The target is CheX, a protein from Rhodobacterales, and the sequence used here may be just one domain of it. The binding site combines helical surface with neighbouring loops, and the binder is a 122-residue nanobody.

Target sequence: MMTITYKLPGHLDSAVAAPLASELTDRCGQPICIDAGEVTFVGTLPLQILVAARKQWAEDEQSFQIAPLSQAFVASVEGLGVSLQDINATDTGLAAGEGRA

Starting nanobody: QVQLVESGGGSVQPGESLRLSCQASGRTISTFLLAWYRQAPGKQRELVARINPAGGAYYGDSAWGRFTISRDNTRNTVYLQMTSLNVEDTAVYYCNGRDLGGGLLAPSETYWGRGTQVTVSS

The predicted pose of the binder on its target:
């Protein structure tokens, strides 16, 4: 049983929202860990896509985790009024200090 | 209206193989997340295998290494190839589908077949 790893682009504005949605849809139906460690900005529409993906994975009873997190990711998400818990994002993630596929 | 109809179930002996088919009608399956679930008597329904529109497959612990899910969009059909069957695989197997064509921000509907019986006994 494998968890798929997907690394977010650094700058998540509206221009990358559609590609982000497509990449997540291509990986649905299986456990996923999303690496947000190099994210520098998260806009409203990409955040809505992450929230929607979290809900879809939950409906599929599949693990959805965002870890590790950059400070900018945390600031953007909280600044837009979304709880990190609502998207299962953790500051310390189980992948602390290591990236892997 | 989408209908999913399973076939290919039956009685086999331990160690044998069986291939299940699920034929969809009413809509093409090209954008569907498709799955096989099973429910043995007295147990909760459990995921056996799932295949997404991109062809990515996921297997439950009971199926891993022994079963293969595949899809044929031109025949509007999803398959479950089962090998090395044992008595614990005895269950009703259900086809499940969810149309992802509307995207992550759109609601989607889930469809279930009526099931096909698989019985493994010596």
């Amino acid at each position: 049983m494998m968890t798929i790893t997907y690394k977010l682009p650094g700058h998540l504005d509206s221009a990358v929202a559609a590609p982000l949605a497509s990449e997540l849809t291509d990986r649905c139906g299986q456990p996923i860990c999303i690496d947000a460690g190099e994210v520098t900005f998260v806009g409203t529409l990409p955040l809505q896509i992450l929230v929607a993906a979290r809900k879809q994975w939950a409906e599929d009873e599949q693990s959805f985790q965002i870890a590790p997190l950059s400070q900018a990711f945390v600031a953007s998400v909280e600044g837009l009024g979304v709880s990190l818990q609502d998207i299962n994002a953790t500051d310390t993630g189980l992948a602390a200090g290591e990236g892997r596929a | 209206q989408v209908q999913l109809v399973e076939s290919g179930g039956g009685s086999v002996q331990p160690g044998e193989s069986l291939r299940l088919s699920c034929q969809a009608s009413g809509r093409t399956i090209s954008t569907f997340l498709l799955a096989w679930y099973r429910q043995a008597p007295g147990k909760q329904r459990e995921l056996v295998a799932r295949i997404n529109p991109a062809g990515g497959a996921y297997y439950g612990d009971s199926a891993w290494g022994r079963f293969t899910i595949s899809r044929d969009n031109t025949r509007n059909t999803v398959y479950l190839q089962m090998t090395s069957l044992n008595v614990e695989d005895t269950a009703v197997y259900y086809c499940n589908g969810r149309d992802l064509g509307g995207g992550l921000l759109a609601p989607s509907e889930t469809y279930w077949g009526r099931g096909t019986q698989v019985t493994v006994s010596s």

Residues are numbered sequentially along each chain, not by an antibody scheme. The target's helices offer a greasy patch of Ala21, Leu24, Ile49 and Ala53, along with polar Thr25, Asp26, Gln56 and Asp60. Its loops contribute Met1, the stretch from Cys28 to Pro31, and Gln62.

All structures and binding effects here come from computation, not measurement. Each variant is built from and compared with the reference, the best design so far.

Problem: What does R50K+N52D, in the nanobody's CDR2, do to the starting design?

Solution: It is predicted to diminish binding sharply. In the reference, the binder's Arg50 hydrogen bonds to the backbone of target Asp60, and its Asn52 to the backbone of Asp26 and Cys28. The variant has no reliable docked arrangement. Aspartate lacks asparagine's hydrogen bond donor and brings negative charge near Asp26, a plausible cause, though neither replacement is tested alone.

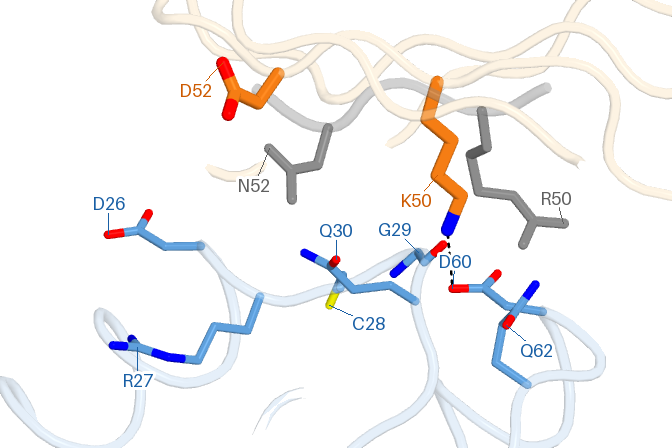
R50K+N52D near target Asp26, Cys28, Gly29 and Asp60, with old side chains gray, new ones orange and target residues blue. Only one of the repeated predictions is pictured each time, with dashes for its possible hydrogen bonds; a bond that most other predictions lack is treated as absent in the text.

Problem: How does A54K+Y59V, also in CDR2, fare?

Solution: It ranks higher and becomes the reference. Binder Lys54 rests against target Asp26, as alanine did, and its positive charge may suit that acidic neighbour, although no salt bridge appears. Val59 gives up tyrosine's faint contact with target Met1. Elsewhere, binder Leu33 gains Cys28 and Asp60, Leu100 gains Thr25, and Tyr58 loses Gln30. The credit cannot be divided between the replacements.

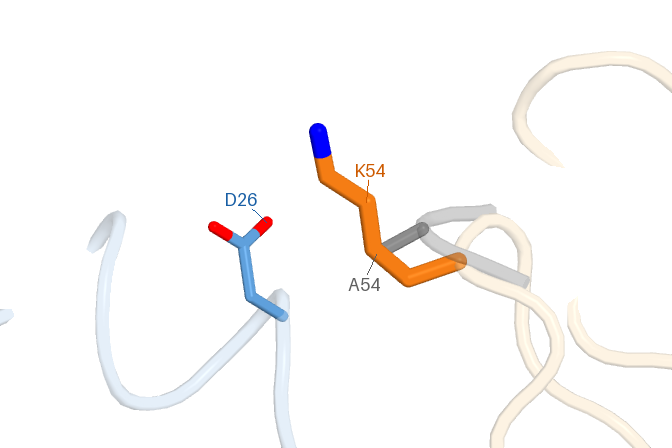
A54K beside target Asp26.

Problem: What happens with Y58M+L100Q, spanning CDR2 and CDR3?

Solution: The modelled interaction gets weaker. Binder Met58 keeps target Met1 and Gln62 but loses Pro31, a residue that often pairs well with aromatic rings. Gln100 trades leucine's contact with target Thr25 for one with Cys28 and a hydrogen bond to Gln56. That new bond evidently does not rescue the pair.

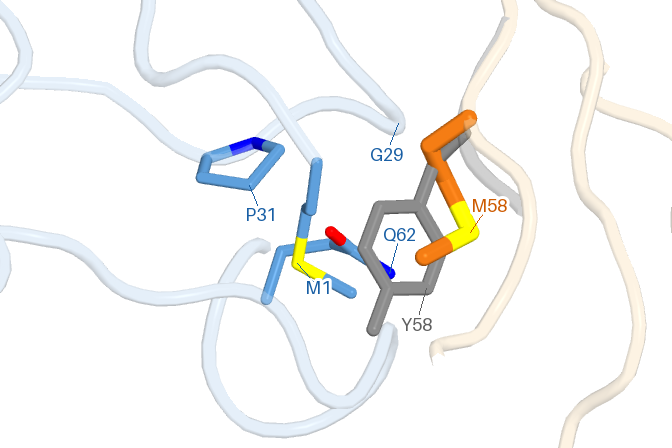
Y58M with target Met1, Pro31 and Gln62.

Problem: What is the effect of L104N in CDR3?

Solution: This variant is expected to be a stronger binder and is carried forward. Leu104 lay against target Ala21, Leu24, Ala53 and Gln56, whereas asparagine only grazes Ala21 and Thr25. However, binder Leu105 leaves Ile49 and now covers Leu24, Ala53 and Gln56. The binder's Gly103 backbone also gains a hydrogen bond to Thr25, and Arg98 gains one to Gln56. The rearranged loop seems to outweigh the losses, which include Arg98's salt bridge to Glu59 and Asn52's packing against Cys28.

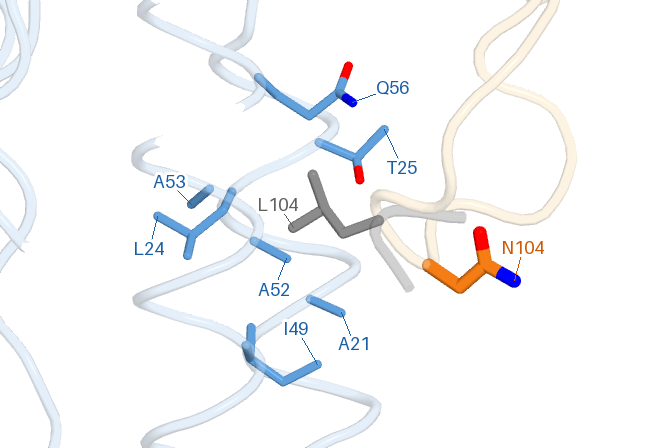
L104N among target Ala21, Leu24, Thr25, Ala53 and Gln56.

Problem: How does K54R+G103Y, in CDR2 and CDR3, compare?

Solution: It is far inferior by the score. Binder Arg54 adds a salt bridge to target Asp26, while Tyr103 touches Ser22 and keeps the backbone hydrogen bond to Thr25. These contacts do not explain the drop. Losing glycine's flexibility might strain the loop, but that is conjecture.

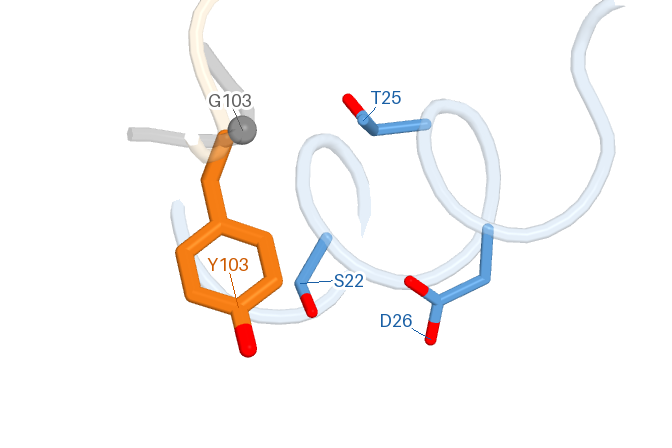
G103Y with target Ser22, Thr25 and Asp26.

Problem: What about L105N in CDR3?

Solution: The modelled interaction gets much weaker. Binder Leu105 has been covering target Leu24, Ala53 and Gln56, and with asparagine there, no convincing complex emerges. Positions 104 and 105 are now both polar, which probably leaves the greasy patch without a partner.

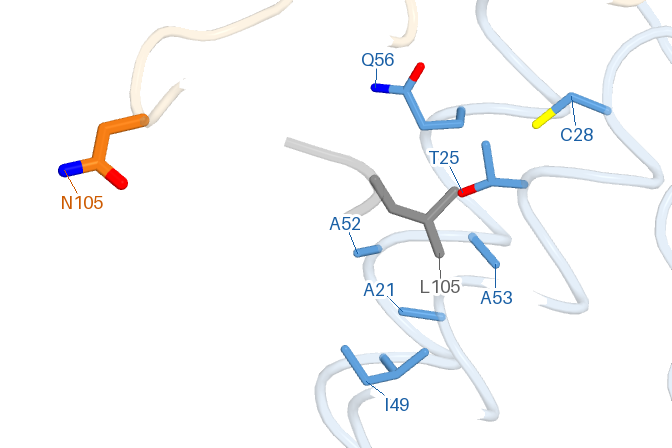
L105N, overlaid on the earlier design's pose, near target Ile49, Ala53 and Gln56.

Problem: What does L100Q in CDR3 do on its own?

Solution: It ranks lower. Binder residue 100 again shifts from target Thr25 to Cys28, this time with no hydrogen bond to Gln56. The binder's Arg98 and Leu105 both lose Gln56 as well, although Asn52 regains its packing against Cys28. The long polar side chain may unsettle the CDR3 contacts around it.

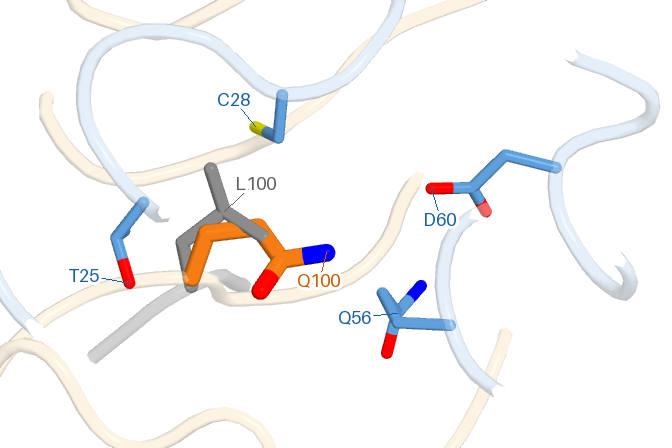
L100Q with target Thr25, Cys28 and Gln56.

Problem: Where does L100F+P107A, both in CDR3, land?

Solution: A much weaker binder is expected. In the reference, binder Leu100 meets target Thr25 and Pro107 just brushes Gln56, but the variant's placement is uncertain. The phenyl ring could be too bulky, or the loop could need proline's stiffness.

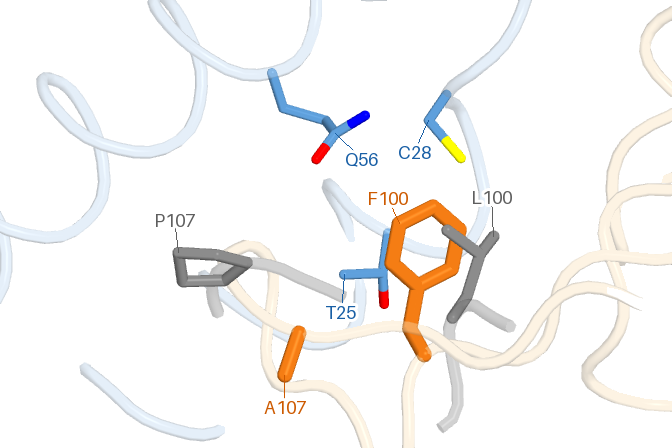
L100F+P107A near target Thr25, Cys28 and Gln56.

Problem: What follows from R98Y+N104Y in CDR3?

Solution: The pair is predicted to diminish binding greatly, and no dependable pose is found. Tyrosine at binder position 98 cannot reproduce arginine's salt bridge to target Asp60, and the hydrogen bond to Gln56 is at risk too. At 104, a large ring replaces a residue that only skimmed Ala21 and Thr25. Either could be responsible.

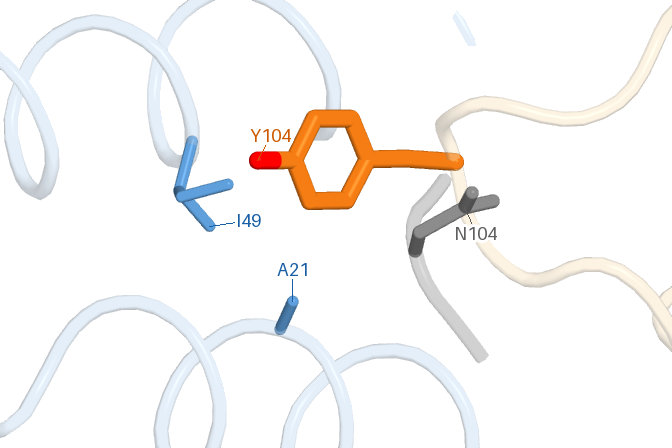
N104Y, superimposed on the earlier design's pose, near target Ala21 and Ile49.

Problem: How about L33R+G56L, in CDR1 and CDR2?

Solution: It ranks far lower. Binder Leu33 sat against target Gly29, and Gly56 lightly touched Gln30. The variant finds no clear binding position. Both replacements add bulk beside the same target loop, so crowding is a reasonable guess.

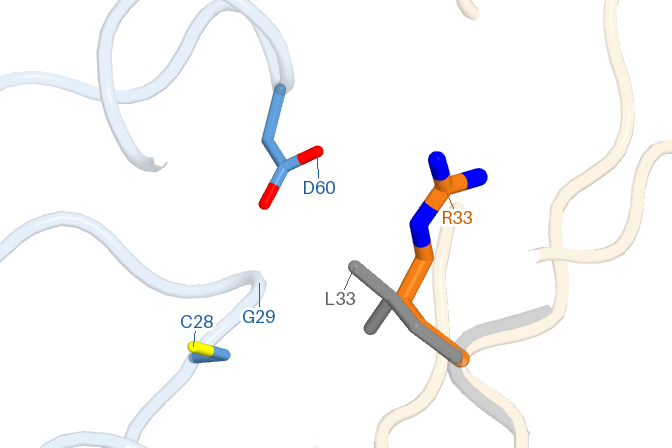
L33R, placed on the earlier design's pose, with target Cys28, Gly29 and Asp60.

Problem: What does G103L+L105S do in CDR3?

Solution: By the score, it is greatly inferior, and its docking is unresolved. Binder Gly103 supplied a backbone hydrogen bond to target Thr25, and Leu105 covered Leu24, Ala53 and Gln56. A leucine at 103 apparently cannot stand in for the one at 105, and replacing the glycine may carry its own cost.

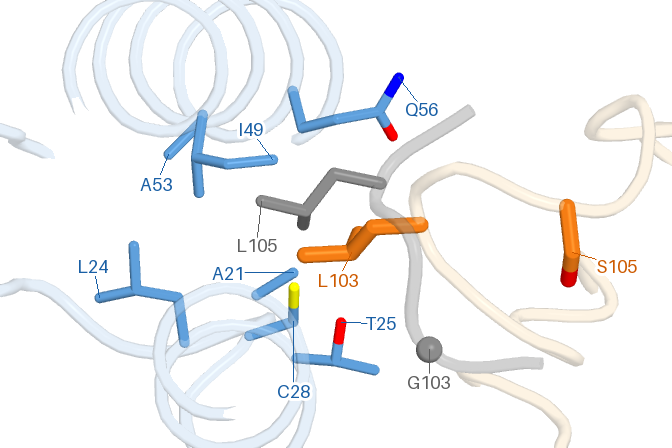
G103L+L105S, laid over the earlier design's pose, near target Leu24, Thr25, Ala53 and Gln56.

Problem: What is the result of R50N in CDR2?

Solution: It is predicted to boost binding and becomes the reference. Binder Arg50 touched target Gly29 and reached the backbone of Asp60. The shorter asparagine stays against Gly29 and hydrogen bonds to its backbone instead, suggesting that a compact amide suits this loop. Binder Arg98 recovers its salt bridge to Glu59 and Leu100 gains Cys28, while Arg98's hydrogen bond to Gln56 and Leu105's contact with it are lost.

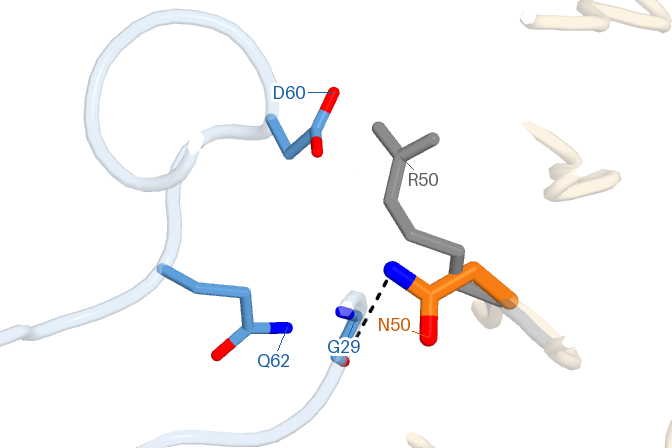
R50N with target Gly29, Asp60 and Gln62.

Problem: How does L100T+N104L in CDR3 perform?

Solution: The modelled interaction gets stronger, and both replacements are kept. Binder Leu104 again covers target Ala21, Leu24, Ala53 and Gln56, and Leu105 returns to Ile49. Thr100 only brushes Thr25 and Cys28, where leucine made fuller contact. Binder Arg98 regains its hydrogen bond to Gln56 but loses Glu59, and Gly103 loses its hydrogen bonds to Ser22 and Thr25. Since removing Leu104 helped earlier, its value probably depends on context, perhaps on the smaller residue now at 100.

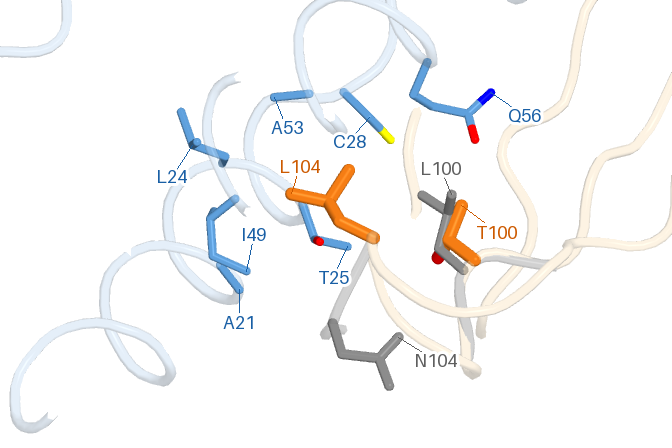
L100T+N104L among target Ala21, Leu24, Thr25, Cys28, Ala53 and Gln56.

Problem: What comes of L33H+Y58M, in CDR1 and CDR2?

Solution: This is expected to be a far weaker binder. Binder His33 keeps target Cys28 and Asp60 but loses Gly29. Met58 holds Met1 and Pro31 while trading Gln62 for Gln30. The binder also loses Asn50's hydrogen bond to Gly29 and Leu104's contact with Ala21. A looser grip around Gly29 may matter, though the blame cannot be assigned to one replacement.

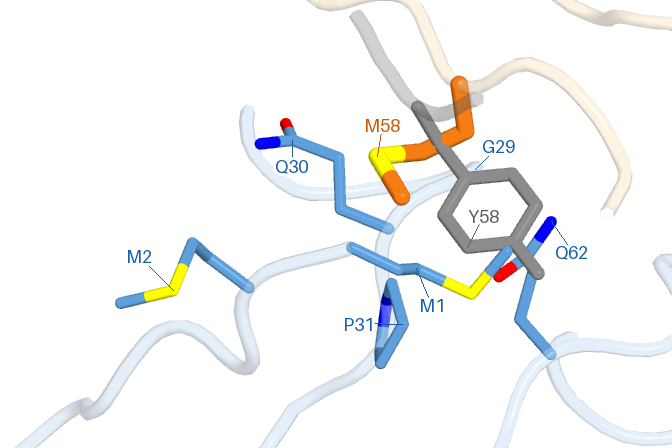
Y58M with target Met1, Gln30, Pro31 and Gln62.

Problem: What does Y58F in CDR2 change?

Solution: Predicted binding is essentially unchanged, and the reference keeps its tyrosine. Binder Phe58 meets the same target residues, Met1, Pro31 and Gln62, which suggests that the ring does the work and the hydroxyl adds little.

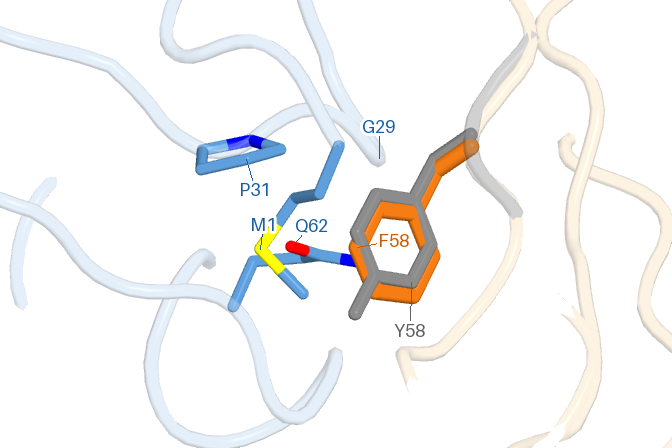
Y58F against target Met1, Pro31 and Gln62.

Problem: And R98F in CDR3?

Solution: It ranks much lower, with no trustworthy model of the complex. Binder Arg98 lay along target Gln56, hydrogen bonded to it and formed a salt bridge with Asp60. Phenylalanine can make neither polar interaction. Together with the earlier variant containing Tyr98, this points to a need for arginine's charge and donors.

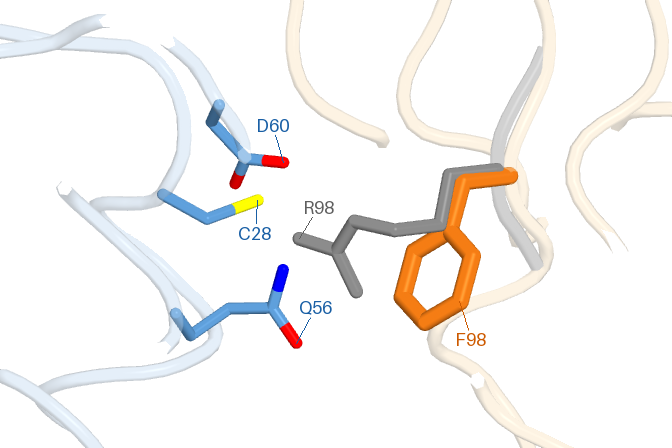
R98F, set on the earlier design's pose, near target Cys28, Gln56 and Asp60.

The best design overall is R50N+A54K+Y59V+L100T, with the original Leu104 restored. It ranks far above the start, and its interface is predicted with confidence.

Final nanobody: QVQLVESGGGSVQPGESLRLSCQASGRTISTFLLAWYRQAPGKQRELVANINPKGGAYVGDSAWGRFTISRDNTRNTVYLQMTSLNVEDTAVYYCNGRDTGGGLLAPSETYWGRGTQVTVSS

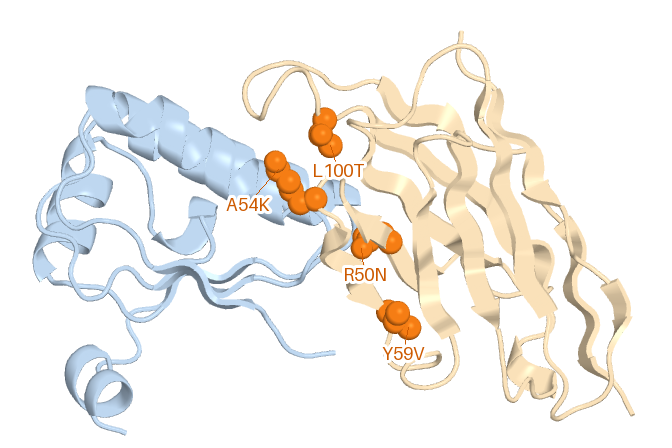
The whole final complex, with the target pale blue, the binder pale orange and side chains that differ from the start as orange spheres.

What does this target want from a binder? In CDR3, the predictions favor Arg98 to engage target Gln56 and Asp60, and a leucine over the greasy helical patch. Either binder position 104 or 105 can provide that cover, and the best design has leucines at both, with Leu105 reaching Ile49 and a small threonine at 100.

Around target Asp26 to Gly29, the predictions favor the binder's Leu33 for close packing and asparagines at 50 and 52 for hydrogen bonds to the backbone. Lys54 fits beside Asp26, though its benefit is never isolated. An aromatic ring at 58, tyrosine or phenylalanine, covers target Met1, Pro31 and Gln62, and framework Trp64 also meets Met1.

The clearest things to avoid, by these predictions, are an aromatic in place of Arg98, polar residues at both 104 and 105, and glutamine at 100. Bulky replacements for Gly56 or Gly103, aspartate at 52, methionine at 58, and arginine or histidine at 33 also appear only in lower-ranked variants, but always with a second replacement, so the case against each is less certain.